# Reading a minibinder's interface with a 4Fe-4S ferredoxin-type protein

The surface this binder covers is a spread of exposed loops and strand residues, flanked by helices. It belongs to a 4Fe-4S ferredoxin-type domain-containing protein from Betaproteobacteria. The binder is a 67-residue miniprotein with one helix and four strands.

Target sequence: MMNPYQTLTSSILNQAGLNCHAVFRLADLPEAMRNSLHDANPDYLHYRQLILIGHGGKDFWAALTAQNSTQTEQQTQQLTRQDDQHPVDDFTVSKVNAFMQTEHPQTEYTLLYPGAYLLNLQELGQLAGWHHASPFMVGINASFGSWFAYRAVILANTDLPVTALHQSAPPCQRCEEKICIRICPAAALTVDSYDLQKCLHYRQQENSLCEVNCIARWSCPEAPEHRYTKEQMQYHYGCSIRMIKHIA

Starting binder: RIIKRKKGSLETVLKQFPNAKVFKIDDDTYILTFLQEGKDNIPALYIVILFTDEKGEERYVVYEIPL

Folding the sequences together gives this model.
């Protein structure tokens, strides 16, 4: 099945694996979100459109790692040395800037995400039809399972077609087995809750299966063709383990 | 992770994150906490500290703790 979220034809974004897009008219955003934008910067509400950009499946990681292999050892060493290095964000920003400068030259825009602005990406995902709740607290949909992410949000004076929302049923509503709940080694999940303390306690244990992974998420049968590689999972879940030890 | 100080009010932040737990520290200071998917595409605990600065402006600091 084709990707229902690939609503922009940009080769720059799509070849980078930034293959999920939603375009909103700012005036149509929820009032709370518009108020938050205004509080942060009154000039934000003068833009015409908000563009949500994400990736689904494995193409983004493949594109990121292919670029890194041509500059491999210097960038890899820099990543492992400092927590303030953000290769995913840097790659994304580079591609978003190229997209805007090449396909929308002289168009005023600003990047909200990646950035310092507190933005409810989950709400945007709900508005775009990308997000449904899962027991393991990562968004899920029928097209990509949990194997997608939000990567950029742009305010722009573009006149792109406003995205017709893709309707899909919540995958977990039709899921009978809920293997994620059963297989979670920490027994941290129910249909309605995520027990943070049980999860963190288990992740910190010696020989934990979840030190740099989430067994529950990995075991989800939704869209298995899009499941991240073990390397990508280790990158994401490895980002948190050092911080978790600091809190505990 | 310390996410930079930004202009914002309790009402505006809470409307965006209605499931946040709210802890009132005093008339000028609130702490909000909530769980959702974070920037690293894994769950995160968000801690938002709202306060009024010395000039009377409402501001917040956000901590995102990936899990």

All structures and effects on binding described here are computed, and none has been measured in a laboratory. Each variant is built on the running best, initially the starting binder, and compared with it. Changed residues always belong to the binder, and the partners they touch belong to the target.

## The central loops and their neighbours

What does G8P/F17H/I42E do? In the binder's loops, Gly8 grazes the target's Asp39 and Phe17 rests on Leu118 and Asn120. Ile42, on the third strand, lies against His236 and Tyr237.

Prediction: The modelled interface deteriorates sharply, and no reliable bound position emerges. Proline may restrict its loop, or histidine may cover Leu118 poorly, but the effects cannot be separated.

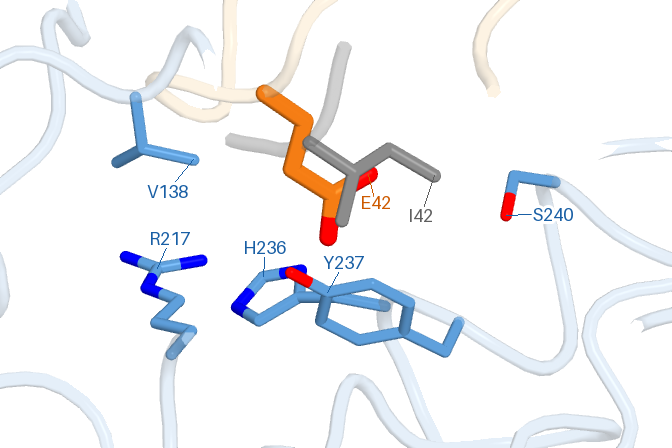
I42E beside target Arg217, His236 and Tyr237, with the old side chain gray, the new one orange and target residues blue. In every panel, a dashed line is a polar contact in that particular model; a bond that most other predictions lack is treated as absent in the text.

How does K4V/Q16L/L35V fare? The binder's helical Gln16 touches Ala32, Met33 and Ser36, hydrogen-bonding to Ser36 and, through its backbone, Asn120. Loop residue Lys4 skims Ala116, and second-strand Leu35 skims Met137, Tyr194 and Leu196.

Prediction: The changes are predicted to be harmless but offer no gain, so they are dropped. Leu16 loses the Ser36 hydrogen bond and some packing, while Val4 meets Tyr117 and Val35 meets Met137 and Tyr194. Gains and losses may cancel.

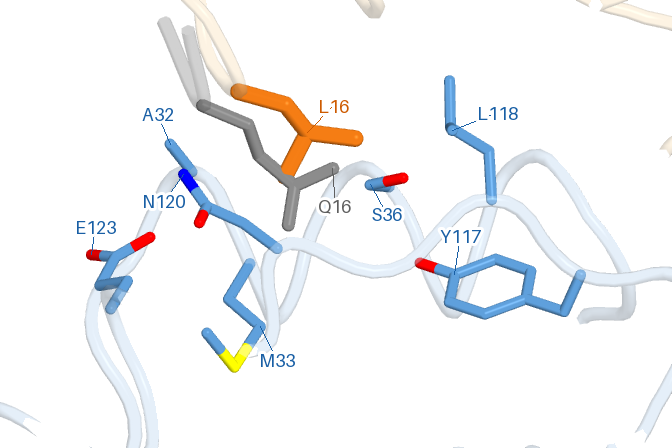
Q16L near target Ala32, Met33, Ser36 and Asn120.

What follows from E11Y/E37N? Glu11, in the binder's helix, has no lasting partner. Glu37, on the second strand, touches Val138 and hydrogen-bonds to the backbone of Gly139.

Prediction: This variant outperforms in silico and becomes the running best. Asn37 bonds to the backbone of Met137 and, through its own backbone, to Gln122. Nearby, binder Lys39 gains a backbone bond with Tyr150, and binder Asp40 a salt bridge with Arg151. A neutral amide may suit this site better than an acid, though Tyr11, still without a partner, could contribute indirectly.

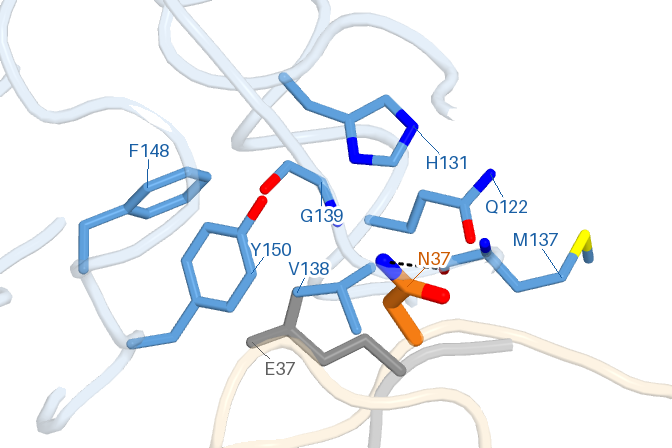
E37N among target Gln122, Met137, Val138 and Gly139.

What about I3M/N37D? Loop residue Ile3 rests on the target's Ala116, while Asn37 links Gln122 and Met137.

Prediction: The predicted effect is strongly negative. Met3 hardly reaches Ala116, Asp37 shifts toward Val138 and Gly139, and the bond from binder Lys39 to Tyr150 disappears. Aspartate lacks asparagine's side-chain hydrogen-bond donor, which may explain the lost link to Met137.

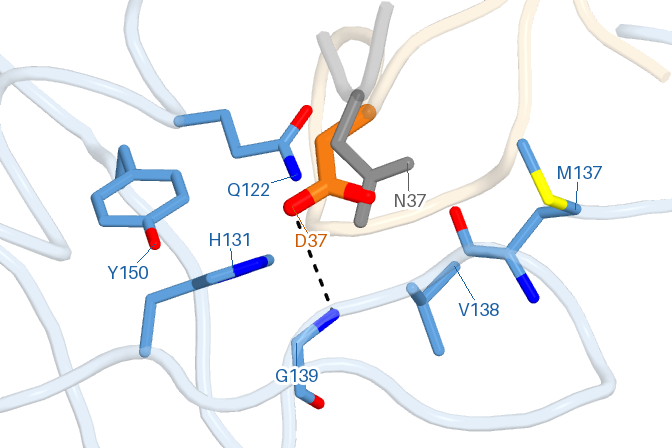
N37D beside target Gln122, Met137 and Gly139.

Can methionines serve in F17M/K39M/N41M? Phe17 covers Leu118 and Asn120. Loop residue Lys39 pairs with Asp89, touches Tyr113 and makes backbone bonds to Tyr150 and Arg151. Third-strand Asn41 bonds to the backbones of Gly139, Ser146 and Phe148.

Prediction: The variant underperforms badly in silico, with no dependable placement. Methionine offers no ring, charge or amide, and any of those losses could matter.

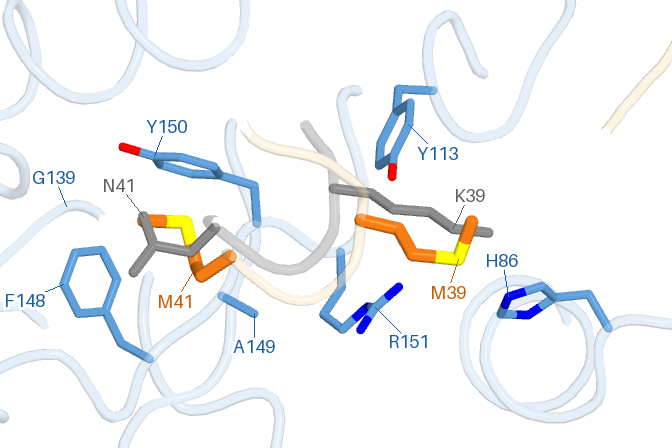
N41M and K39M near target Tyr113, Gly139, Phe148 and Arg151.

What happens with I3R/I42E? Ile3 sits on Ala116, and in the running best Ile42 only brushes Val138, Arg217 and Tyr237.

Prediction: The modelled interface improves, and both changes are kept. Arg3 has no stable contact, while Glu42 forms a salt bridge with Arg217 and leans on Tyr237. Charge pairing is the likeliest explanation, although it is not isolated. I42E also belongs to the first variant, so a poor combination need not condemn each of its members.

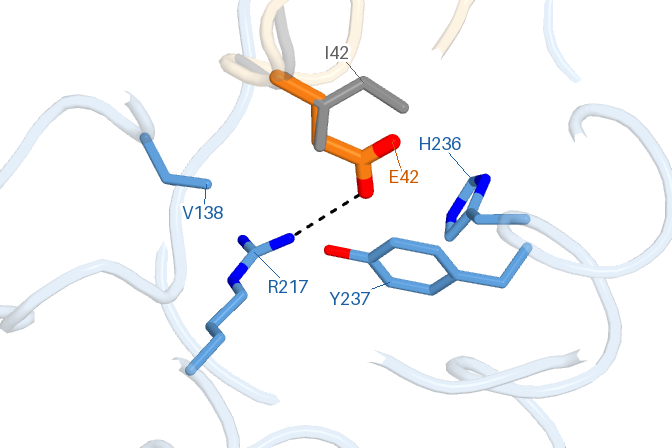
I42E with target Val138, Arg217, His236 and Tyr237.

## The binder's N-terminal loop

How does the target respond to R1G/K4I/K6I? Arg1 grazes Asp83 and Asp84, Lys4 grazes Ala116, and Lys6 lies on Ala116 and Tyr117.

Prediction: The set is predicted to be helpful and joins the running best. Gly1 has no steady partner, Ile4 settles on Ala116, and Ile6 reaches Ala40 as well as Ala116 and Tyr117. This largely nonpolar patch plausibly prefers branched hydrocarbon to flexible, charged lysines.

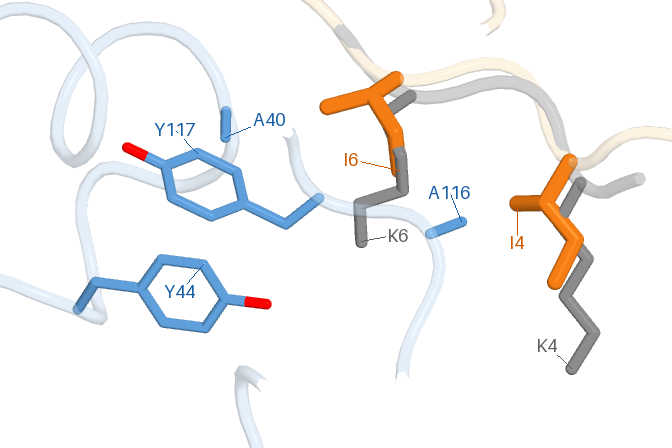
K6I and K4I near target Ala40, Ala116 and Tyr117.

## The second and third strands and their connecting loop

What comes of G38A/D40E/I65M? Second-strand Gly38 skims Leu121 and Tyr150. Loop residue Asp40 pairs with Arg151 and touches His236, while fourth-strand Ile65 contacts Met243 and Ile247.

Prediction: The predicted effect is severely negative, leaving no trustworthy complex. The changes look conservative, but the turn may need glycine's flexibility or aspartate's shorter reach.

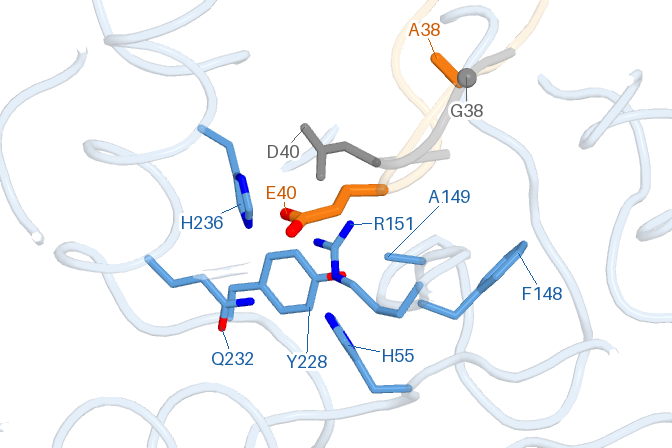
D40E and G38A, laid onto the earlier design's pose, near target Phe148, Arg151 and His236.

Where does F17K/N37H/V48R lead? Phe17 covers Leu118 and Asn120, Asn37 bonds to Gln122 and Met137, and third-strand Val48 lightly touches Leu118.

Prediction: The combination is predicted to be very harmful, and the binder's position becomes uncertain. Placing positive charges around hydrophobic Leu118 is probably costly, and His37 may add to the problem.

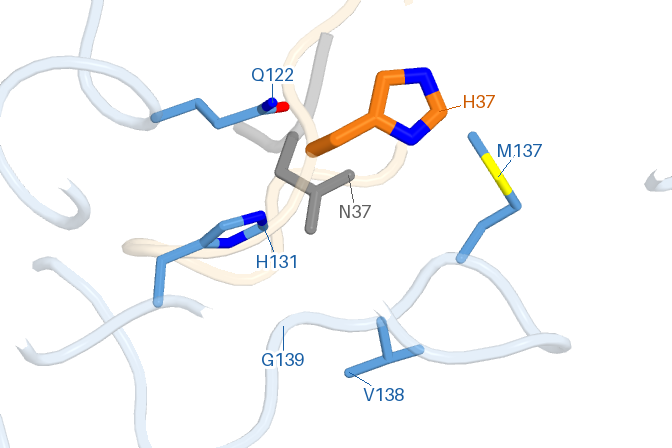
N37H, overlaid on the earlier design's pose, beside target Gln122, His131 and Met137.

And F17Y/N37F/P66N? Phe17 and Asn37 have those same partners. Fourth-strand Pro66 rests on Ser240 and Met243, with a backbone bond to Ser240.

Prediction: In silico, this variant underperforms by a wide margin and cannot be placed reliably. Phenylalanine cannot reproduce the side-chain bond of Asn37, though the added hydroxyl at position 17 or the lost proline could also be responsible.

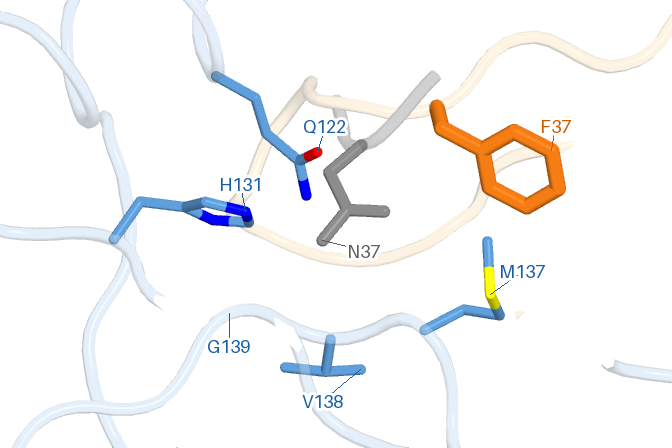
N37F among target Gln122, His131, Met137 and Val138.

What is the effect of N37H/D40T/Y60M? Asn37 links Gln122 and Met137, and Asp40 meets Arg151 and His236. Fourth-strand Tyr60 lies against Leu118 and bonds to its backbone.

Prediction: The modelled interface deteriorates greatly. His37 keeps the hydrogen bonds and adds contacts with His131 and Val138, but Thr40 loses the salt bridge and Met60 loses the bond to Leu118. Those polar losses may outweigh the added packing. Binder Ile6 and Gln16 also shed contacts.

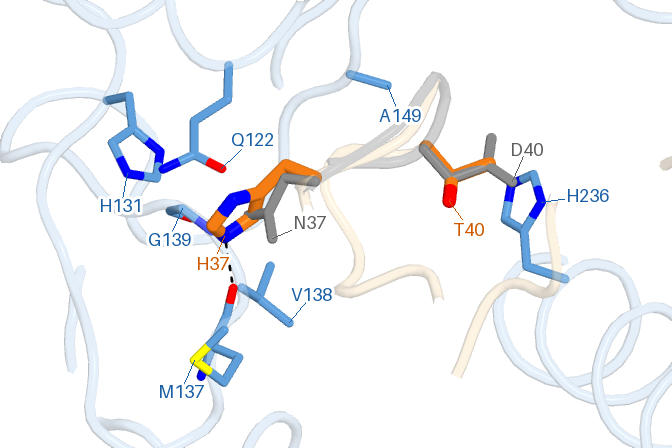
N37H and D40T with target Gln122, His131, Met137 and His236.

How do the smaller side chains of N37S/I65V compare? Asn37 bonds to Gln122 and Met137, while Ile65 touches Met243 and Ile247.

Prediction: The predicted effect is roughly neutral, and the running best stands. Ser37 bonds to the same partners, and Val65 still reaches both helix residues. Each seems to preserve the chemistry its site uses.

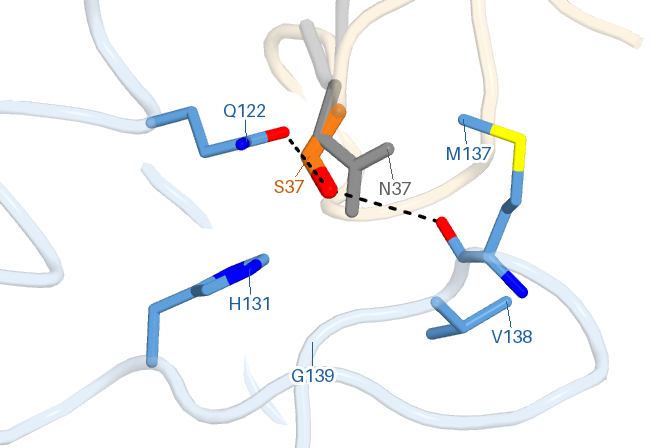
N37S beside target Gln122 and Met137.

What does F34L/N37Y do to the second strand? Phe34 rests on Leu118, and Asn37 again spans Gln122 and Met137.

Prediction: The pair is predicted to be highly harmful, with no convincing bound arrangement. Tyrosine may crowd a site that accepts asparagine and serine, while Leu34 may cover Leu118 less well.

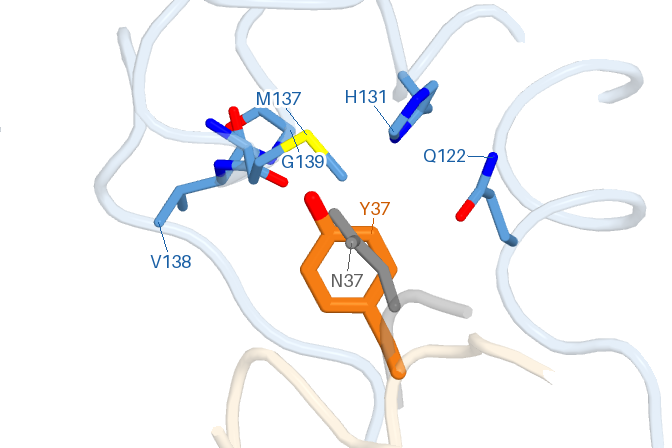
N37Y, placed on the earlier design's pose, near target Gln122, His131 and Met137.

What should we expect from N41Y/E42N/V62E? Asn41 bonds to the backbones of Gly139, Ser146 and Phe148. Glu42 pairs with Arg217 and touches Tyr237, and fourth-strand Val62 contacts Leu118.

Prediction: The variant heavily underperforms in silico, and its placement is unresolved. Plausible causes include bulk in a close hydrogen-bond network, a missing salt bridge and an acid against a leucine.

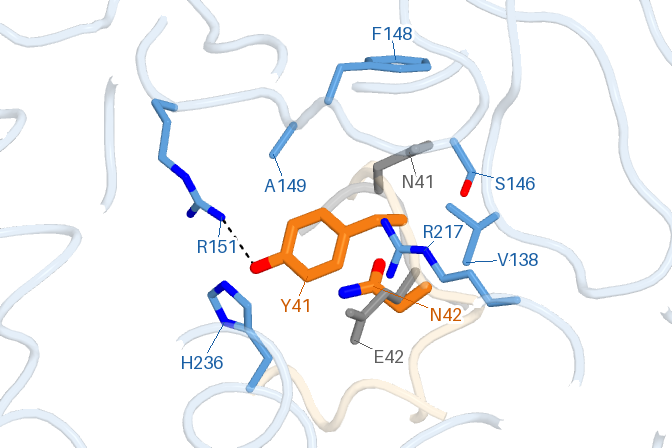
N41Y and E42N near target Ser146, Phe148 and Arg217.

How does N41H/E64R turn out? Asn41 holds that same backbone network, whereas fourth-strand Glu64 scarcely meets Met243.

Prediction: The modelled interface deteriorates steeply, with no clear binding geometry. Since Glu64 makes so little contact, suspicion falls on His41, whose ring may not match the amide's bonding pattern. The charge reversal remains a possible cause.

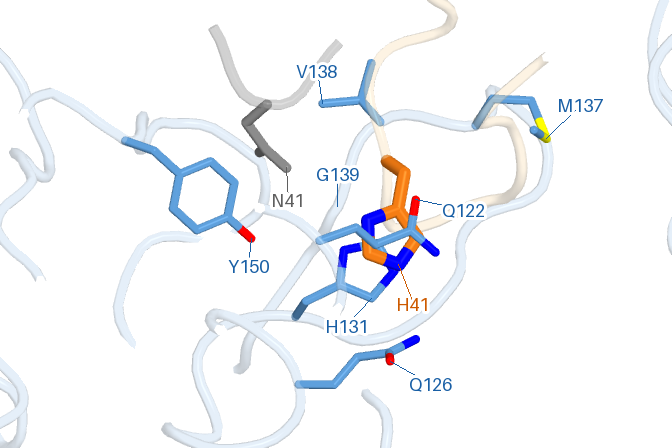
N41H, set on the earlier design's pose, near target Met137, Val138 and Gly139.

What results from the loop changes I4L/F17H/K39M? Ile4 touches Ala116, and Phe17 covers Leu118 and Asn120. Lys39 lies on Tyr113, with backbone bonds to Tyr150 and Arg151.

Prediction: The predicted effect is large and negative, and no credible complex forms. F17H and K39M each appear in an earlier poor variant, which makes them likelier causes than the mild I4L.

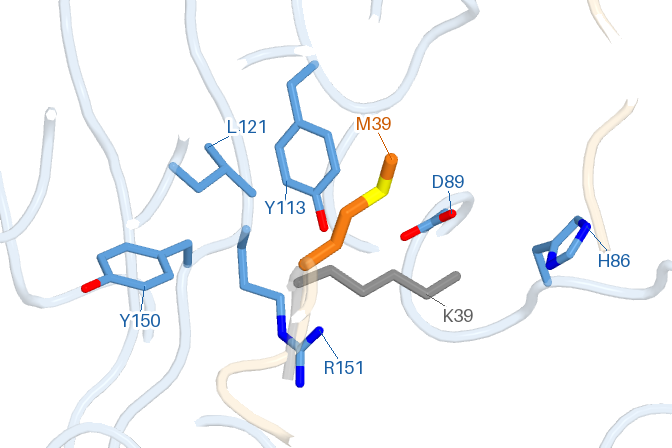
K39M among target Asp89, Tyr113, Tyr150 and Arg151.

What about K39S/L45R? Lys39 meets Tyr113, Tyr150 and Arg151, while third-strand Leu45 has no regular target partner.

Prediction: These changes are predicted to be very harmful, leaving the binder without a reliable position. Serine may be too short to lie along Tyr113, or Arg45 may disturb the binder's own fold. The contacts cannot decide between these.

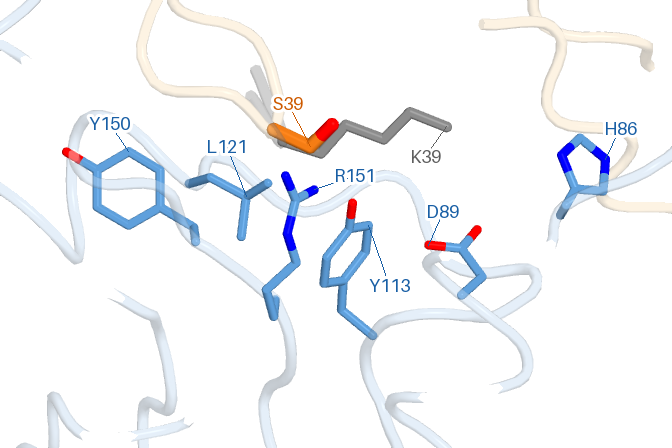
K39S beside target Asp89, Tyr113 and Tyr150.

## The binder's C-terminal end

How does E64Q/L67V fare? Glu64 brushes Met243. Terminal Leu67 touches Leu196 and Ile244, and its backbone bonds to Arg203 and Ser240.

Prediction: The variant performs about as well in silico and is not adopted. Gln64 remains peripheral, and Val67 rests on Leu196 and Leu200 without those backbone bonds. New contacts elsewhere, including a salt bridge from binder Lys39 to Asp89, may compensate.

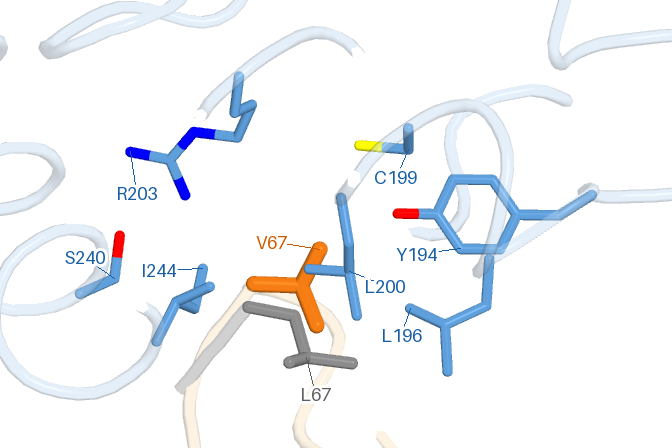
L67V near target Leu196, Leu200, Arg203 and Ile244.

## The whole interface

The best design overall carries R1G/I3R/K4I/K6I/E11Y/E37N/I42E. It far outperforms the starting binder in silico, and its interface is predicted with confidence.

Final binder: GIRIRIKGSLYTVLKQFPNAKVFKIDDDTYILTFLQNGKDNEPALYIVILFTDEKGEERYVVYEIPL

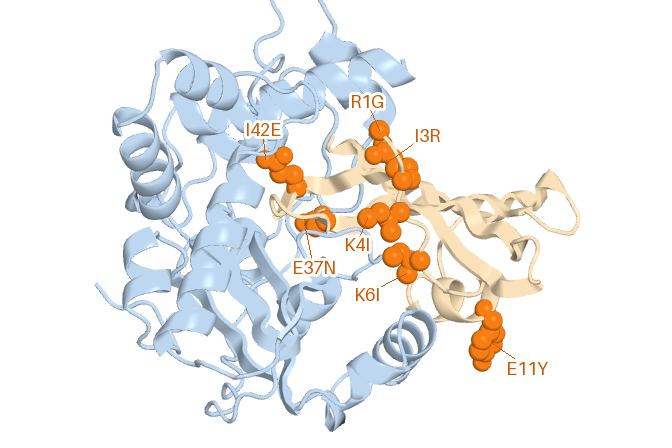
The final complex, with the target pale blue, the binder pale orange and side chains that differ from the start as orange spheres.

What does this target want from a binder? The predictions favor a precise polar segment from binder positions 37 to 42. Position 37 suits a small, neutral hydrogen-bonding residue, asparagine or serine. Lys39 lies along the target's Tyr113, Asn41 bonds to the target's backbone, and acids at 40 and 42 face the target's Arg151 and Arg217.

Around that segment, the predictions favor hydrophobic packing. Binder Phe17, Phe34, Tyr46, Tyr60 and Val62 surround the target's Leu118, isoleucines at 4 and 6 cover the patch around the target's Ala116, and aliphatic residues at 65 and 67 meet target helices, where valine appears tolerated.

The predictions argue against an acid or a bulky ring at 37, charges near the target's Leu118, and replacing binder Phe17, Lys39, Asp40 or Asn41. Each of these warnings is inferred from changes made in combination, so those that recur across variants deserve the most weight.